Interface mutations in a minibinder against UPF0225 protein RGE_34290

The site on UPF0225 protein RGE_34290, from Pseudomonadota, poses a problem of mixed chemistry. Its strands and loops present aromatic and aliphatic side chains among charged ones, so a binder must cover nonpolar surface while accommodating nearby charges and backbone polar groups. All structures and binding effects described here are computed, not measured.

Target sequence: MLAPPEDQTMTPCPCGLKADYDDCCGRWHAGAAAPTAEALMRSRYSAYVLALEPYLLATWHASTRPESVEFEPGLKWLGLEVRRAREDGDTATVEFVARSKLAGRAFRLHETSRFVREDGRWYYVDGEMR

Starting 91-residue minibinder: SKVDEVLEDSEALGELINIVVSLVEAKKSGDKKAYKKYRKKLRKFRKKFGVSKEEALEIVYLFLKIASGFPANPRQMIKNHPDLVEEVVLQ

The two are predicted to dock like this:
């Protein structure tokens, strides 16, 4: 049986891909440019899970970037499902569902987010709630 | 609860947030026609989901807490005008 009961010292990536964090979103958090808008979106989700404010601000397009990012104490992210990703040159959209819980209350966020690539790097611009 | 039902229904949540943003924008711009339109939509929303004015406001405040960093433009408008949000929802 090849089922993997024993692990290495692995930290699963919060973004939901079946990969170790260091080989997944951790690469983008460490400074490498995310290769696709989907990869950037997943890395931003993981950054919310890990409260990486500098990363969120740095990957936000300057036209829409907030002054700071607030992380609500007690908010738990329960998972991410990417539904569709479309790239057309230097623009892209990613549709996803993210689930969270706060003080015993569950939330389901369904968004189509828009991205642009500038100087070889993808940036989050804005999104529309679905 | 009815609040929880809306929070778990992304279409319902998005509808409420869009209505509130539209009310705030209409109030700021003095667009009385748009304001009347979206007040009607808010009333219909509350009846459809069985939520009070206070529960609708609670949903908006909870959205702002959890949507930190998942910014649609609606969040920034609501965040920048908290007194107007409260006014248009509770009015």
């Amino acid at each position: 049986m090849l089922a993997p009961p024993e692990d290495q010292t692995m930290t699963p990536c919060p973004c939901g891909l079946k990969a170790d964090y260091d080989d997944c979103c951790g690469r983008w958090h460490a400074g490498a440019a995310a290769p696709t808008a989907e990869a950037l979106m997943r890395s931003r989700y993981s950054a919310y899970v890990l409260a990486l404010e500098p990363y969120l601000l740095a990957t936000w397009h300057a036209s829409t970037r907030p002054e700071s990012v607030e992380f609500e104490p007690g908010l738990k992210w329960l998972g991410l499902e990417v539904r569709r990703a479309r790239e057309d040159g230097d623009t892209a959209t990613v549709e996803f569902v993210a689930r969270s819980k706060l003080a015993g209350r569950a939330f389901r966020l369904h968004e189509t987010s828009r991205f642009v690539r500038e100087d070889g790097r993808w940036y989050y611009v804005d999104g529309e709630m679905r | 609860s009815k609040v929880d039902e809306v929070l778990e229904d992304s279409e319902a949540l998005g509808e409420l947030i869009n209505i509130v943003v539209s009310l705030v924008e209409a109030k700021k711009s003095g667009d009385k026609k748009a304001y009347k339109k979206y007040r009607k939509k808010l009333r219909k929303f509350r009846k459809k989901f069985g939520v009070s004015k206070e529960e609708a406001l609670e949903i908006v405040y909870l959205f702002l807490k959890i949507a930190s960093g998942f910014p649609a433009n609606p969040r920034q408008m609501i965040k920048n005008h908290p007194d107007l949000v409260e006014e248009v929802v509770l009015q």

Each variant is made from, and compared with, the current lead, which is initially the starting design.

1. L7V/F49H changes two binder helices. Leu7, in helix 1, lies against target Arg105 and Phe107 and shares a backbone hydrogen bond with Arg108; binder Phe49, in helix 3, has no stable target contact. The variant shows essentially unchanged predicted binding to the target. Val7 retains only the Phe107 contact and His49 stays off the interface, so the contacts do not explain why the losses are tolerated. Neither mutation is kept.

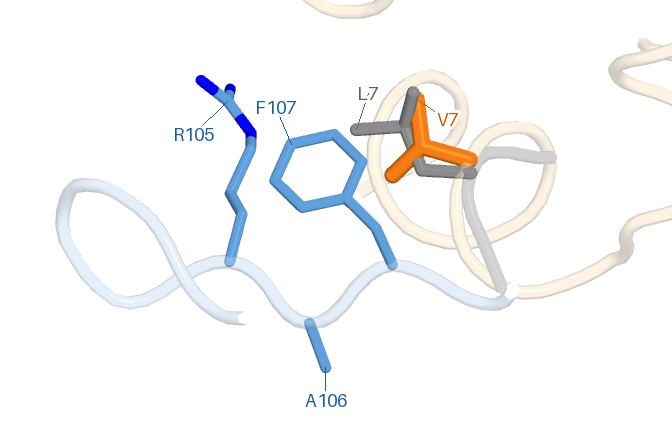
L7V beside target Arg105, Ala106 and Phe107, with the old side chain gray, the new one orange and target residues blue. Each close-up shows one of several predicted models, with close polar atoms joined by dashes; the description keeps to bonds found in a majority of the models.

2. G69V adds a side chain to a binder loop residue whose backbone hydrogen-bonds to target Tyr48. Its predicted effect is to leave binding about as it was. Val69 preserves that bond and meets target Tyr48, Leu75 and Trp77. The added packing may be offset by the loss of glycine's backbone freedom. Gly69 stays.

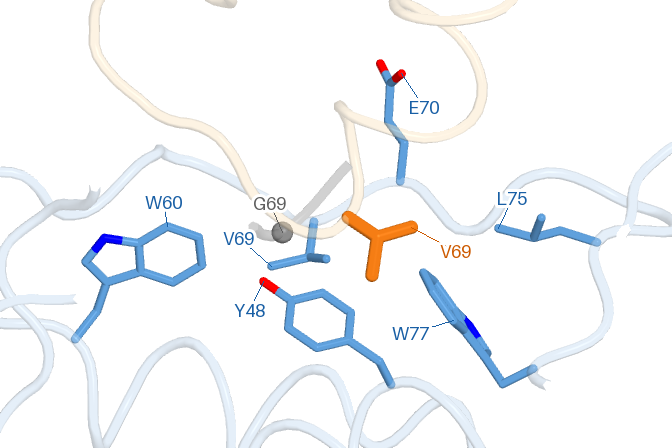
G69V near target Tyr48, Leu75 and Trp77.

3. S10M replaces a serine in binder helix 2 that hydrogen-bonds to target Arg108 and rests against it and His110. The variant shows far poorer predicted binding and is dropped. Met10 additionally reaches target Val97, but Arg108 loses its hydrogen bonds to both this position and the binder's Leu7 backbone. The longer side chain probably holds the binder away from the target strand.

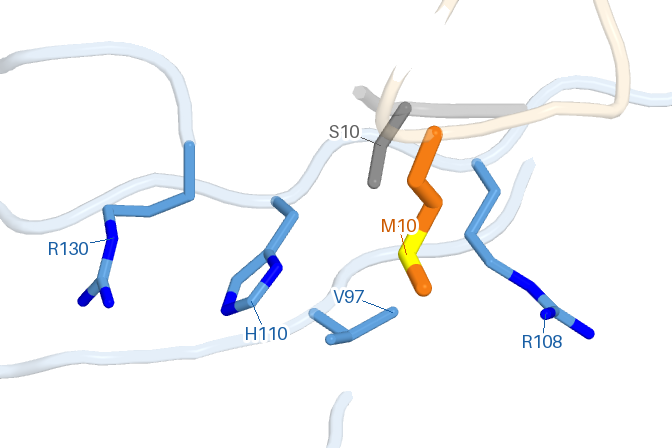
S10M with target Val97, Arg108 and His110.

4. L7Q/S10D alters both binder residues that hydrogen-bond to target Arg108, including the leucine covering target Phe107. The variant shows greatly reduced predicted binding to the target and is discarded. No reliable bound arrangement emerges, so new contacts cannot be assigned. Burying an amide and a carboxylate may be costly, but their effects cannot be separated.

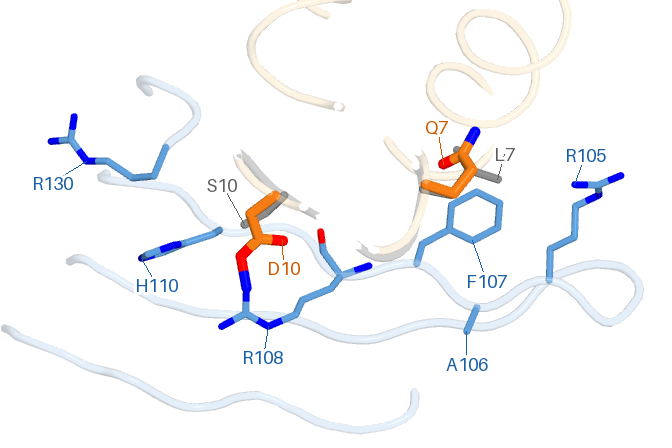
L7Q/S10D with target Arg105, Phe107, Arg108 and His110.

5. L13F places an aromatic ring in binder helix 2, where Leu13 contacts target Met129. Its predicted effect is to strengthen binding, and the variant becomes the current lead. Phe13 lies against target Phe107 and Leu109 instead, plausibly covering this nonpolar patch better than leucine can. Elsewhere, binder Arg75 gains a salt bridge to target Glu70, while binder Ser10 loses contact with target His110.

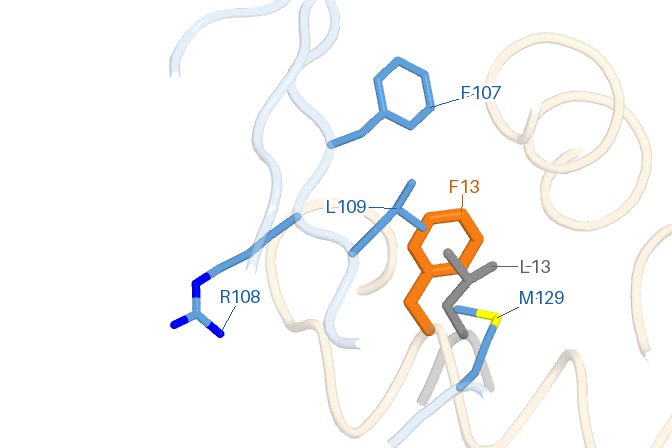
L13F among target Phe107, Leu109 and Met129.

6. E8R/E58D reverses the charge of binder Glu8, which touches target Ala106 from helix 1, and shortens binder Glu58, which forms a salt bridge to target Arg105 from helix 4. The variant shows much poorer predicted binding and is set aside. Arg8 still touches Ala106, but Asp58 has no lasting partner. Aspartate is probably too short for the bridge, although a positive charge near the target's arginines may also contribute.

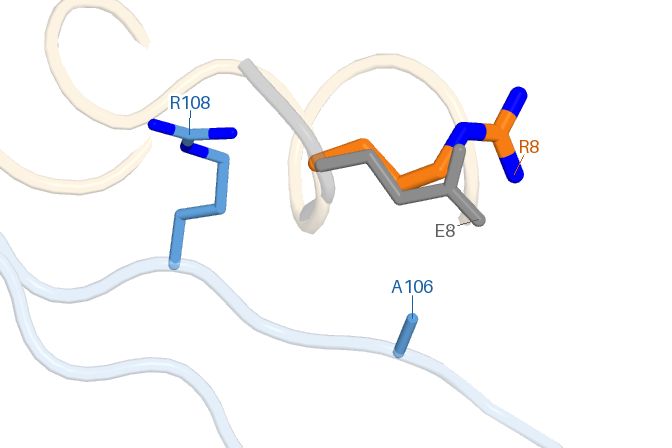
E8R beside target Ala106 and Arg108.

7. G14Y enlarges a glycine in binder helix 2 that only grazes target Met129 and Arg130. The variant shows reduced predicted binding to the target and is not retained. Tyr14 reaches target Leu109 and Met129, but binder Ser10, Phe13 and Phe63 lose their packing against target Arg108, Phe107 and Leu109, respectively. The ring appears to gain its place by displacing its neighbors.

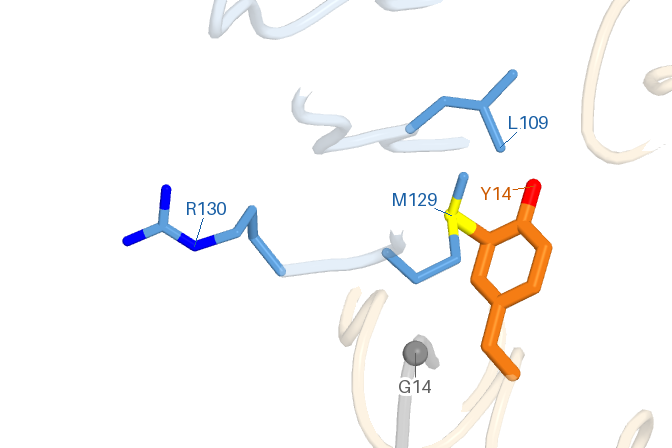
G14Y with target Leu109, Met129 and Arg130.

8. F70I removes a ring from the binder loop, where it sits among target Tyr45, Tyr48, Trp77, Phe96 and Glu111. The predicted effect is to weaken binding. Ile70 keeps the backbone hydrogen bond to target Tyr124, but its side chain meets only Tyr48 and Trp77. The smaller, branched group probably underfills this aromatic pocket, and Phe70 stays.

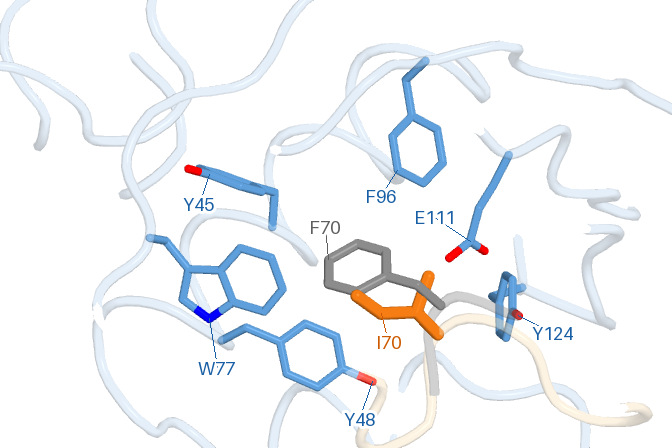
F70I among target Tyr45, Tyr48, Trp77 and Phe96.

9. K65R/A72P changes binder Lys65, in helix 4 against target Glu72 and Leu102, and binder Ala72, in helix 5, which touches target Asp126 and hydrogen-bonds through its backbone to Tyr124. The variant shows poorer predicted binding and is dropped. Arg65 adds a salt bridge to Glu72; Pro72 adds packing against target Trp60 and Tyr124 but loses the hydrogen bond. Proline's lack of an amide hydrogen may outweigh the gains, although neither mutation is tested alone.

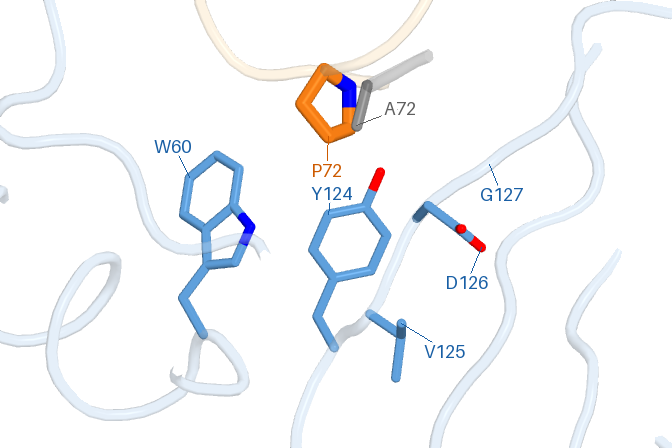
A72P near target Trp60, Tyr124 and Asp126.

10. L7V, now on its own, shortens binder Leu7, which in the current lead contacts target Phe107 and bonds to the Arg108 backbone. Its predicted effect is to boost binding, and it is carried forward. Val7 keeps both interactions and adds target Arg105, suggesting a closer fit to the strand. The contrast with variant 1 could reflect the presence of binder Phe13 or the absence of F49H.

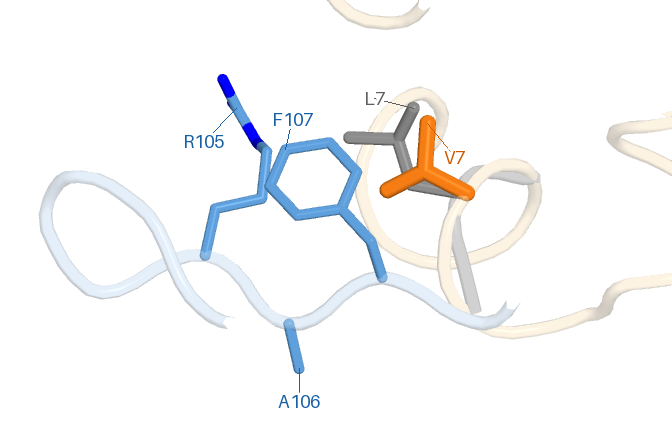
L7V against target Arg105, Ala106 and Phe107.

11. P74I/R75Y replaces two marginal contacts in binder helix 5: Pro74 brushes target Gly127 and Met129, and Arg75 now only skims target Glu70. The variant shows improved predicted binding to the target and becomes the current lead. Ile74 rests on target Glu128 and Met129, whereas Tyr75 has no persistent partner. The isoleucine's packing is a plausible cause, but it is not isolated, and other contacts shift too: binder Phe70, for example, trades target Trp77 for Glu111.

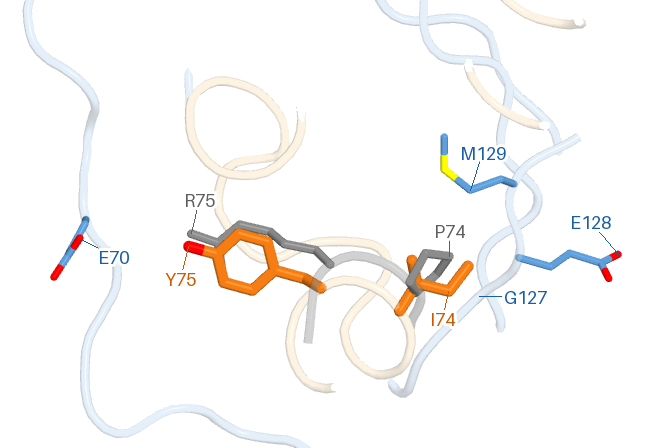
P74I/R75Y with target Glu70, Gly127, Glu128 and Met129.

12. G69I returns to the binder's loop glycine, now in only faint contact with target Trp60. The variant shows roughly unchanged predicted binding and is not adopted. Ile69 meets target Tyr48, Leu56 and Trp60, but binder Ile66 leaves target Leu102 and binder Ser68 rearranges its contacts. As with valine, extra packing here seems to bring compensating costs.

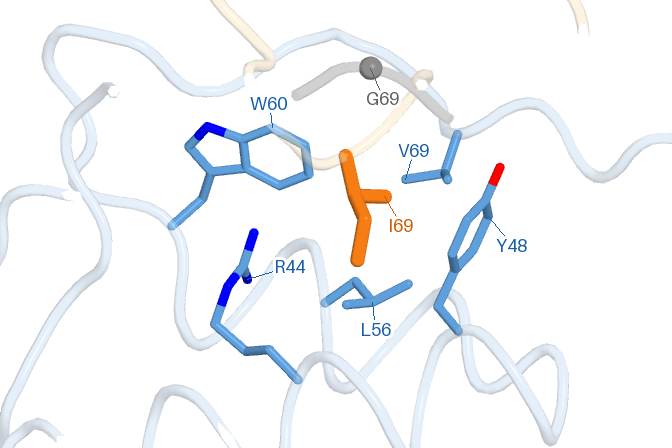
G69I near target Tyr48, Leu56 and Trp60.

13. V7L restores leucine where binder Val7 contacts target Arg105 and Phe107 and bonds to the Arg108 backbone. Its predicted effect is to reduce binding. Leu7 holds the bond and Phe107 but loses Arg105, and binder Ser10 parts from target Leu109. Together with variant 10, this suggests that valine fits better in these Phe13-containing binders. Val7 is retained.

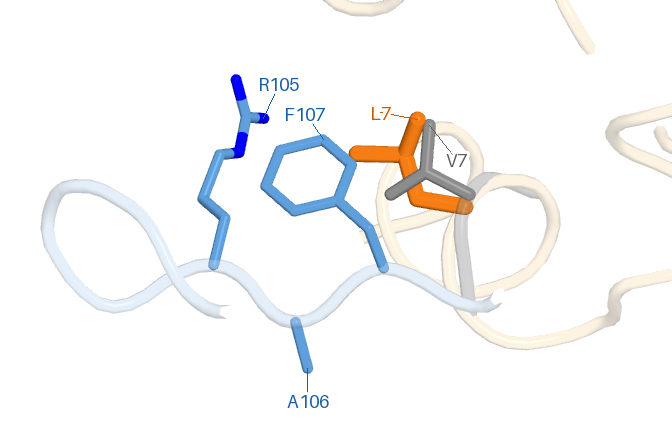
V7L beside target Arg105, Ala106 and Phe107.

14. S68P constrains the binder loop at a serine that lies against target Tyr48 and hydrogen-bonds to it through the backbone. The variant shows about the same predicted binding. Pro68 preserves both interactions and adds target Val69, suggesting that the serine hydroxyl is dispensable here. The current lead stands.

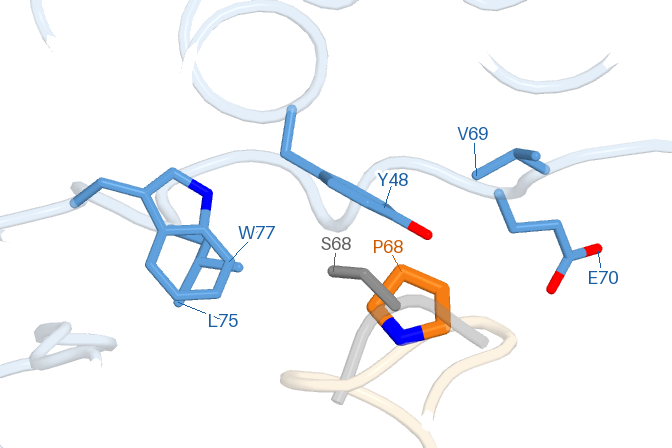
S68P with target Tyr48, Val69 and Glu70.

15. L62M/A67W modifies binder helix 4, where Leu62 covers target Arg105 and Phe107 and binder Ala67 scarcely reaches target Leu109. The variant shows sharply reduced predicted binding to the target and is discarded. Met62 keeps the same partners, while Trp67 contacts target Trp77, Ala98 and Phe107 through Leu109. However, binder Ile66, Ser68 and Ile74 lose packing against target Leu109, Tyr48 and Glu128, respectively. Crowding by the indole is likely, though a cost from methionine is not excluded.

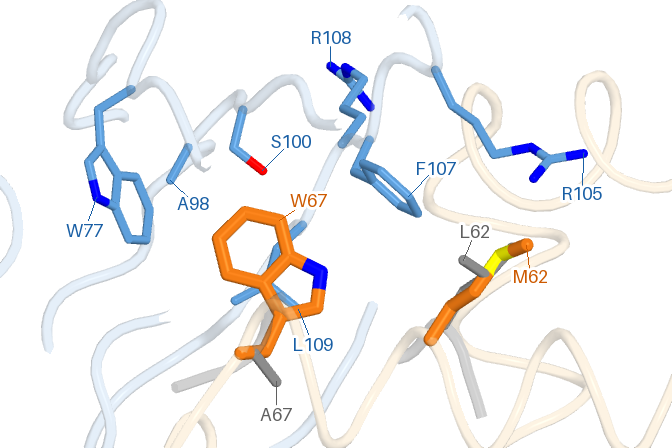
L62M/A67W among target Trp77, Ala98, Arg105, Phe107 and Leu109.

16. V7W/G14F enlarges binder Val7, which engages target Arg105, Phe107 and the Arg108 backbone, and binder Gly14, which lightly touches target Met129. The predicted effect is to weaken binding greatly, and neither mutation is kept. The binder shifts on the target, leaving Trp7 with only Arg105. Phe14 meets target Phe107 through Leu109 and Met129, while binder Glu8 and Ser10 lose strand contacts. The rings together probably exceed the available space.

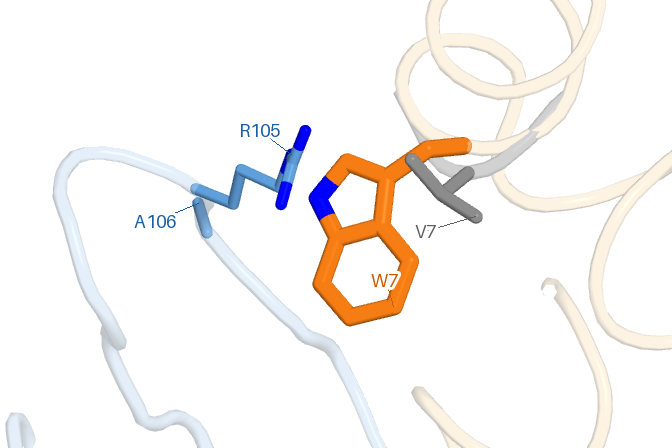
V7W near target Arg105 and Ala106, with the previous binder superimposed on the new pose.

The best design overall is variant 11, which carries L7V/L13F/P74I/R75Y. Its interface is modelled with confidence, and it is predicted to bind far better than the starting design.

Final sequence: SKVDEVVEDSEAFGELINIVVSLVEAKKSGDKKAYKKYRKKLRKFRKKFGVSKEEALEIVYLFLKIASGFPANIYQMIKNHPDLVEEVVLQ

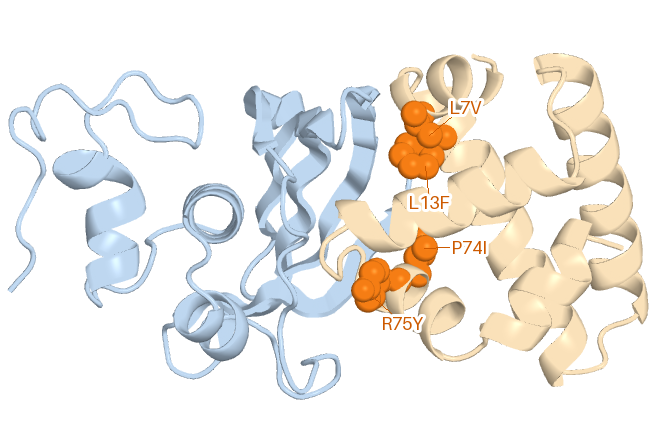
The final complex, with the target pale blue, the binder pale orange and side chains that differ from the start as orange spheres.

The predictions favor a binder that covers target Phe107, Leu109 and Met129 with well-fitted nonpolar groups. Compact valine at binder position 7 and aromatic phenylalanine at 13 have direct support from single mutations, and binder Ile17, Leu62, Phe63 and Ile66 complete this surface. Binder position 70 favors phenylalanine over isoleucine against target Tyr48 and Phe96. Binder Ile74 extends the packing to target Glu128 and Met129, although its benefit is seen only together with Tyr75.

The favored polar arrangement keeps a small serine at binder position 10, backbone hydrogen bonds from positions 7 and 72 to target Arg108 and Tyr124, and a glutamate at 58 long enough to reach target Arg105; the evidence at 58 and 72 comes from paired mutations. Binder positions 68 and 69 tolerate the tested replacements without predicted gain. Bulky side chains at 10 and 14, and probably at 7 and 67, are best avoided, because in the models their new contacts come at the expense of existing ones.